Student: The target is an IclR family transcriptional regulator from Alcaligenaceae, possibly one domain of it: MLHHNGPIRALLIVEALANSSEPLSLNELIHTTGIPKSSLIRHLHSLSQAEFIIRLPEQLGYTIGTRSLRLSANALHSTRFSRSARAILKKLVAKINESCNLTILAEDSVRYLVRVESDAPWSLQLYVQPNTPVPLHCTASGKLFLAHLALIEQKAYLHRLELKAFTKNSITDVSVLKTELETSKRQGFGIDNEEFVTGMAAIAVPIYDPKDSSKVLATVACHAVTARTSLSKLLSYRPVMAQAATEIATLLQS

The starting binder is this nanobody: QVQLQESGGGLVQPGGSLRLSCAASGRLSNVISVSWFRQAPGKEREFVATAFVDIPMEFYADSVQGRFTVSRDNAKNTVYLQMNSLKPEDTAVYYCAIDGLLSPNKATVYWGQGTQVTVSS

How does it sit?

Tutor: Every structure and binding effect here is computed, and nothing is measured. Numbering runs sequentially along each chain, without an antibody scheme.

The binder's CDR2 lays F52, I55, M57 and F59 across a hydrophobic target surface that includes L126, F166, F196 and V197. Binder E58 and Y60 pair backbone to backbone with target Y127 and Q125, while CDR1 and CDR3 approach the target loop around F166. This design is our first parent sequence, the best so far, against which a mutant is judged.

Student: What do P56S, M57V, E58I and N105L do together?

Tutor: Computed binding goes down sharply, and the mutant has no reliable placement. In the parent sequence, M57 reaches among target Y112, L126, V128 and F196. Valine may be too short for that, though any of the four mutations could contribute.

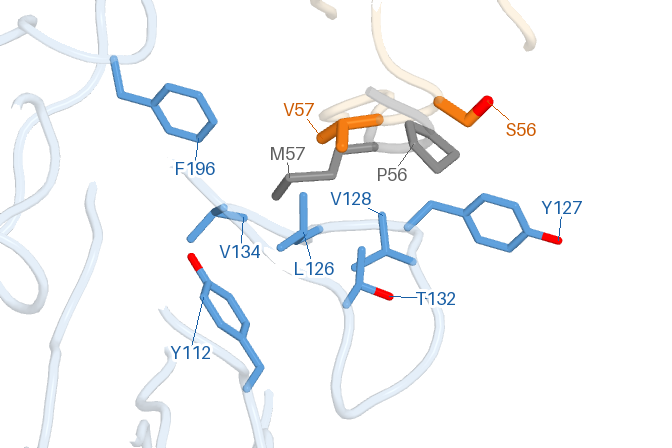
Binder M57V and P56S near target L126, V128 and T132, with old side chains gray, new ones orange and target residues blue. In every panel, a dashed line is a polar contact in that particular model; the text goes by what most predictions agree on, which may be fewer bonds.

Student: How about I32T with K106L?

Tutor: The pair is expected to reduce affinity. T32 adds a hydrogen bond to the target's F166 backbone, but L106 makes no lasting contact, and binder F59, D62 and S63 lose interactions elsewhere. Those losses may outweigh the new bond.

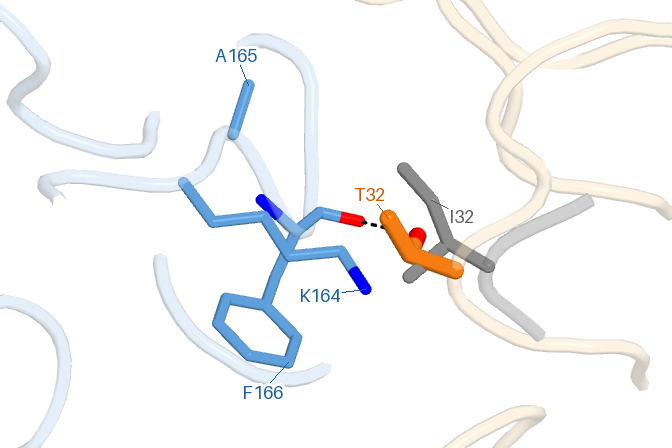
Binder I32T beside target K164, A165 and F166.

Student: And F52Y, P56M and A107Y?

Tutor: Computed binding drops steeply, leaving no trustworthy pose. F52 rests against target F166, F196 and V197, P56 against Q129 and T132, and A107 against A165 and T167. All three replacements are larger, so crowding is plausible.

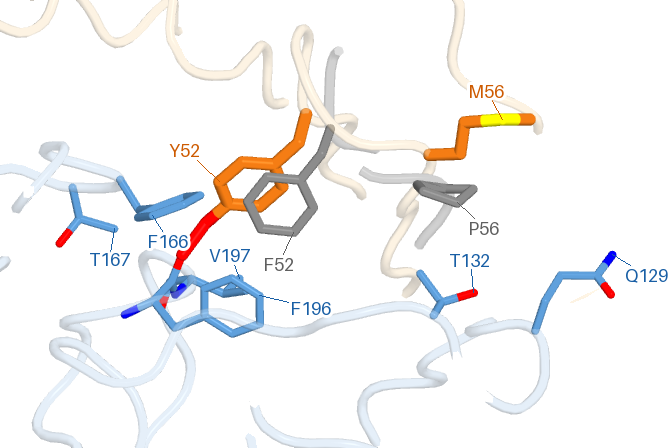
Binder F52Y and P56M near target T132, F166 and F196.

Student: What follows from I32Y, D99N and V109L?

Tutor: They are expected to enhance affinity, and this mutant becomes the parent sequence. Binder D99 only grazes the target, whereas N99 hydrogen-bonds to T198 and the backbone of F166 and K168. An amide can donate to backbone carbonyls, which a charged aspartate cannot. Y32 also spreads over target K164 to F166, and L109 makes faint contact, so the credit may be shared.

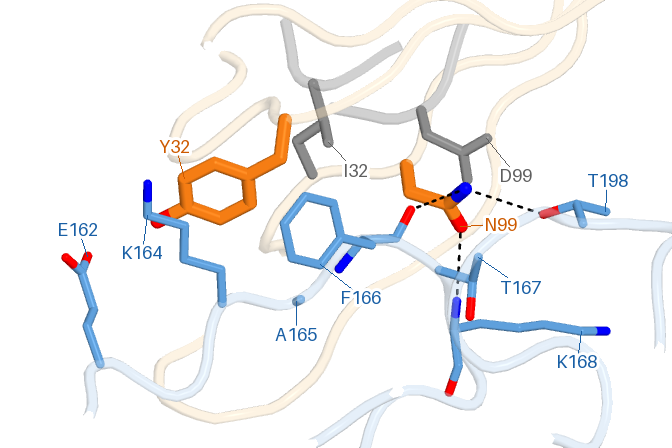
Binder D99N and I32Y around target K164, F166, K168 and T198.

Student: Next, Y32T with D54E?

Tutor: Computed binding goes up, and both mutations are carried forward. T32 trades the ring's broad contact for a hydrogen bond to the target's F166 backbone. E54, one carbon longer than aspartate, turns a marginal contact with target K164 into a salt bridge. T32 also appears in an earlier mutant that fares worse, so its value may depend on its companions.

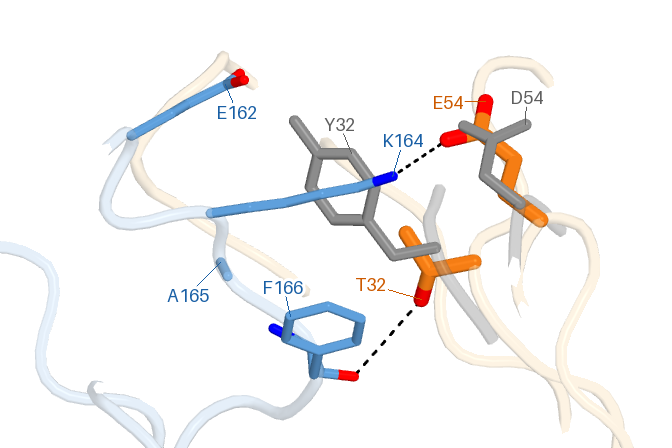
Binder Y32T and D54E beside target K164 and F166.

Student: What about F52W, F59R and K106T?

Tutor: A large reduction in affinity is expected, and the binding arrangement becomes uncertain. F59 normally nestles among target L124, L126, V197 and M200. A charged arginine probably suits that oily patch poorly, and tryptophan may crowd position 52.

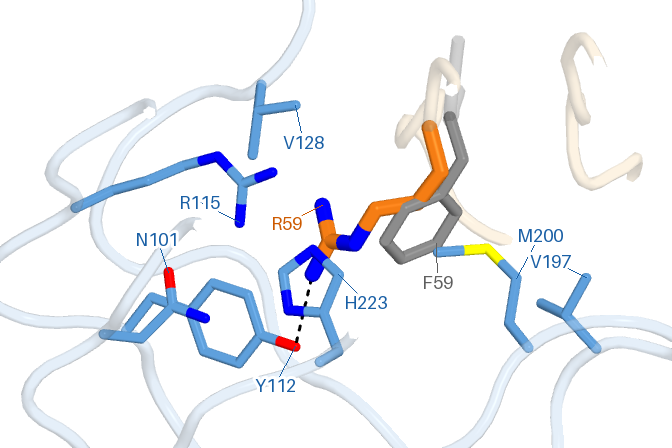
Binder F59R with target Y112, R115, V197 and M200.

Student: Suppose we take F52E, F59S, N105L and L109S.

Tutor: Computed binding goes far down, with no dependable pose. Two rings that cover hydrophobic target residues, including V197, give way to an acid and a small polar group. That seems likelier to matter than losing L109's faint touch on target T198.

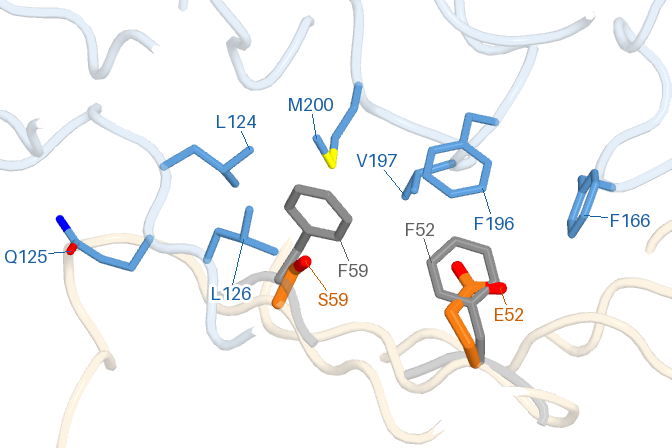
Binder F59S and F52E, overlaid on the earlier design's pose, near target L126, F196 and V197.

Student: How do F52I, G100E, L101Q and P104R fare?

Tutor: Computed binding rises, giving a new parent sequence. I52 keeps contact with target F196 but gives up F166 and V197, so a ring is apparently dispensable here. Q101 stays against target A165 and adds a hydrogen bond to its backbone, a possible source of the gain. E100 has no consistent partner, and R104 only brushes the target.

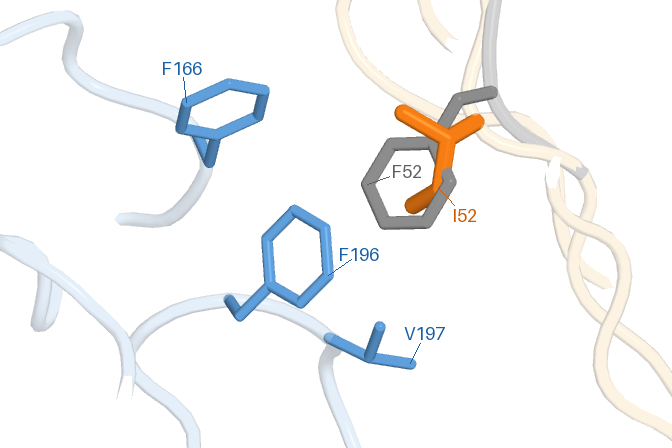
Binder F52I beside target F166, F196 and V197.

Student: Then E54T, N99H and R104Y?

Tutor: These are expected to reduce affinity greatly. H99 preserves the contacts with target T167 and T198, and Y104 gains a hydrogen bond to the target's L163 backbone. However, T54 cannot form the salt bridge with target K164, and binder T32 and I55 lose their hold on target F166, which may explain the fall.

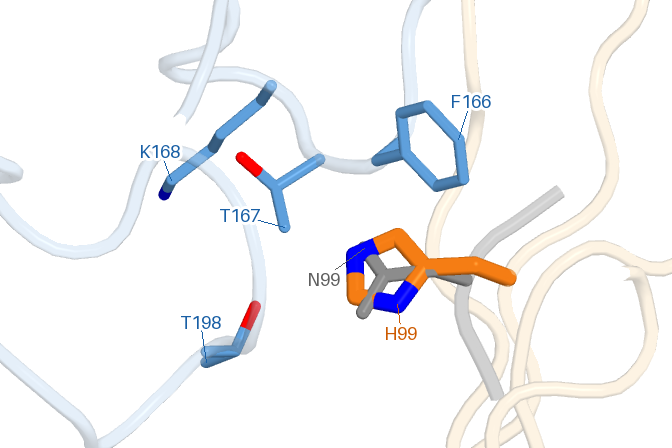
Binder N99H near target F166, T167 and T198.

Student: What happens with F59N and A107V?

Tutor: Computed binding falls a long way, and no pose is convincing. Asparagine puts a short polar group where phenylalanine covers the target's L124 and L126 patch. Valine could also crowd target A165 and T167, so the cause is not isolated.

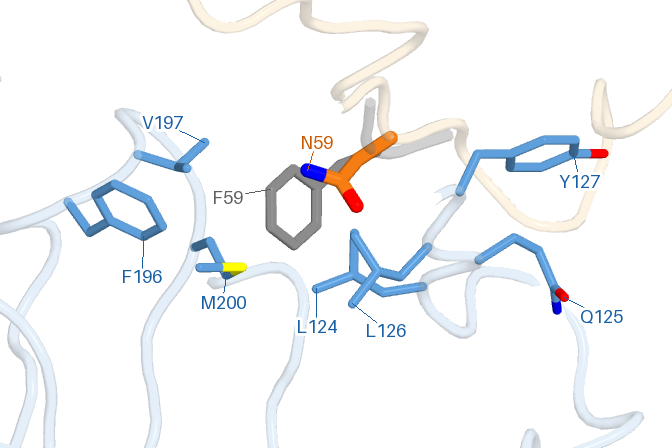
Binder F59N, overlaid on the earlier design's pose, near target L124, L126 and M200.

Student: And P56D with Q101L?

Tutor: Expected affinity is reduced. P56 sits against target T132, which D56 merely skims. L101 still touches target A165, but its side chain cannot hydrogen-bond to that backbone. Either loss could matter, as could giving up proline's rigidity.

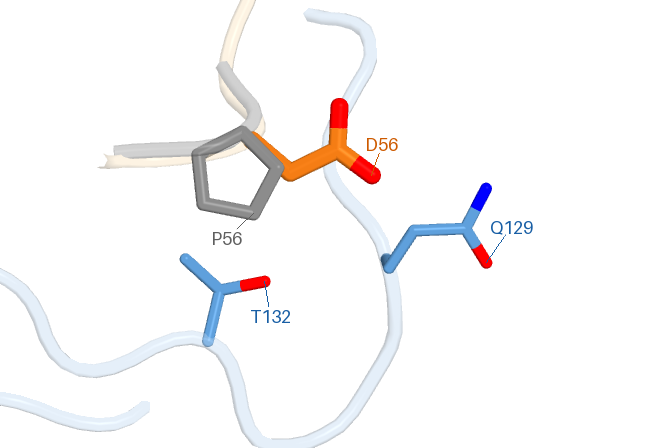
Binder P56D near target Q129 and T132.

Student: What of I55F, P56W and K106V?

Tutor: Computed binding goes down. F55 picks up target T132 and P133 but loses F196, W56 leaves target T132, and V106 stays peripheral. Binder Q101 also loses target A165. The added bulk seems to shift contacts without improving the fit.

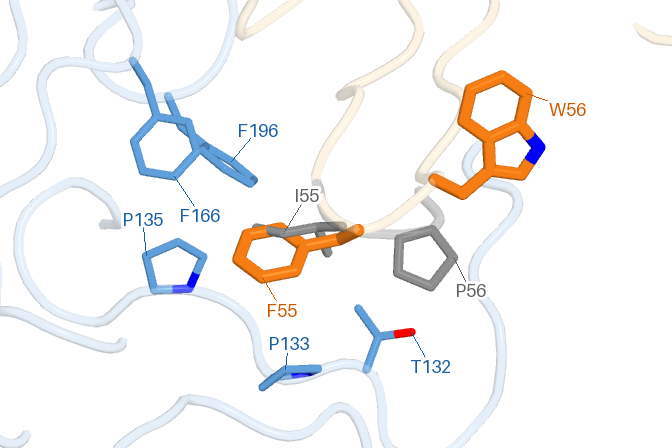
Binder I55F and P56W near target T132, P135 and F196.

Student: How do E58I, F59Y and R104T compare?

Tutor: They are expected to reduce affinity substantially, although all three positions keep their partners, including the backbone bond from binder 58 to target Y127. Binder Q101 loses target A165, and burying tyrosine's hydroxyl may be costly, but the contacts do not explain so large a drop.

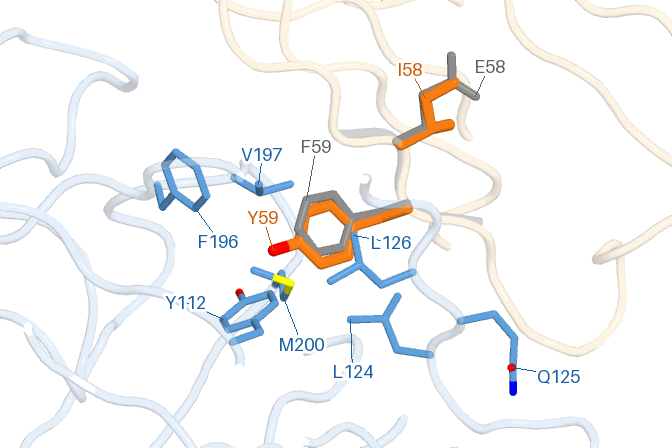
Binder F59Y and E58I near target L124, L126 and V197.

Student: What about I55F, E58T, F59L and N105V?

Tutor: Computed binding goes down markedly. F55 broadens its contacts, while T58 and V105 retain their backbone bonds. But L59 no longer reaches target V197, binder F37 loses target T198, and Q101 again loses target A165. Leucine may underfill the space that phenylalanine occupies.

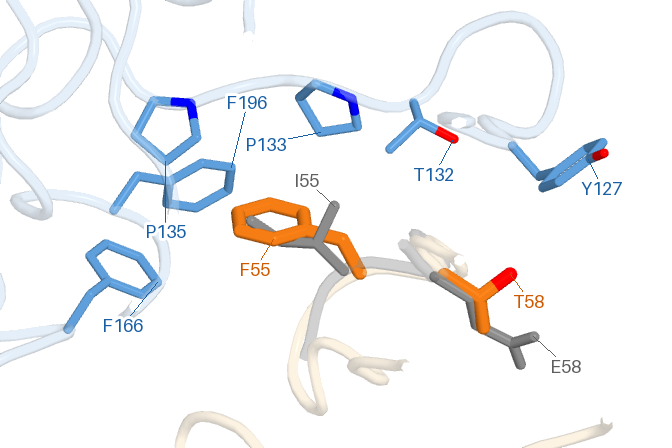
Binder I55F and E58T near target Y127, P135 and F166.

Student: And N30D, N99S and K106I?

Tutor: Expect a large reduction in affinity. D30 gains a salt bridge to target K164, and I106 remains marginal. S99 bonds to the target's F166 backbone but gives up N99's contacts with target T167 and T198. Serine may be too short, and a second acid near K164 does not rescue the mutant.

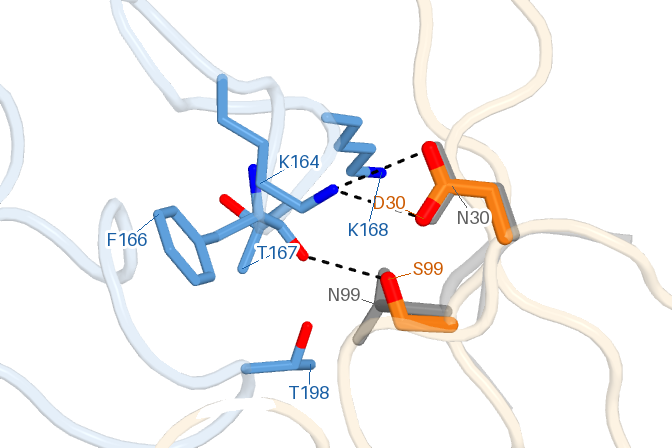
Binder N99S and N30D near target K164, F166 and T198.

Student: What do E54N, I55F and M57W do?

Tutor: Computed binding plunges, and the pose cannot be trusted. N54 lacks the charge to pair with target K164. Two bulky rings also replace I55 and the flexible M57, perhaps overfilling the space by target V134 and F196.

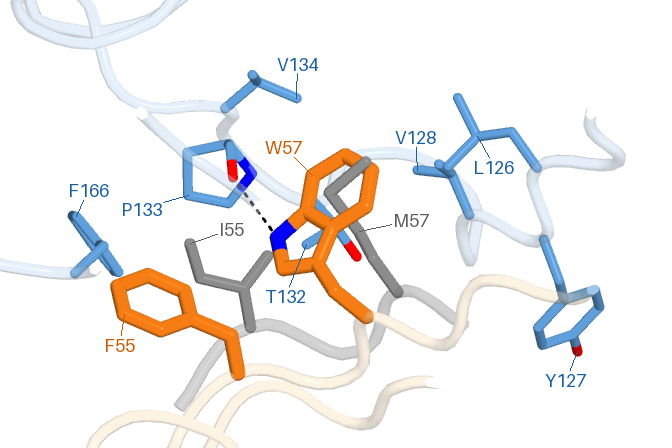
Binder M57W and I55F near target L126, V128, V134 and F166.

Student: Which design comes out best overall?

Tutor: The parent sequence carrying I32T, F52I, D54E, D99N, G100E, L101Q, P104R and V109L, with a confidently modelled interface and far better computed binding than the start: QVQLQESGGGLVQPGGSLRLSCAASGRLSNVTSVSWFRQAPGKEREFVATAIVEIPMEFYADSVQGRFTVSRDNAKNTVYLQMNSLKPEDTAVYYCAINEQLSRNKATLYWGQGTQVTVSS

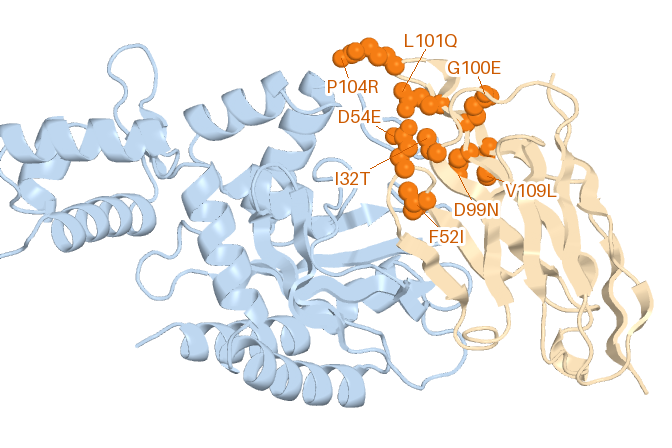
The whole final complex, with the target pale blue, the binder pale orange and side chains that differ from the start as orange spheres.

Student: So what does this target want from a binder?

Tutor: The predictions favor a hydrophobic CDR2 of moderate bulk: I52 and I55 against target F196, P56 by T132, flexible M57 by L126 and V128, and F59 over L124, L126, V197 and M200. Alongside it, binder E58, Y60 and D62 pair with the backbone of target Y127, Q125 and S123, and framework F37 and F47 add nonpolar contact.

Around the target's loops, they favor polar groups with suitable reach: T32 to the F166 backbone, E54 to K164, N99 to T198 and Q101 to the A165 backbone.

They disfavor replacing binder F59, putting large rings at 55 to 57, enlarging A107, removing the charge at 54 or shortening N99. Since the mutations always come in groups, each of these preferences remains an inference.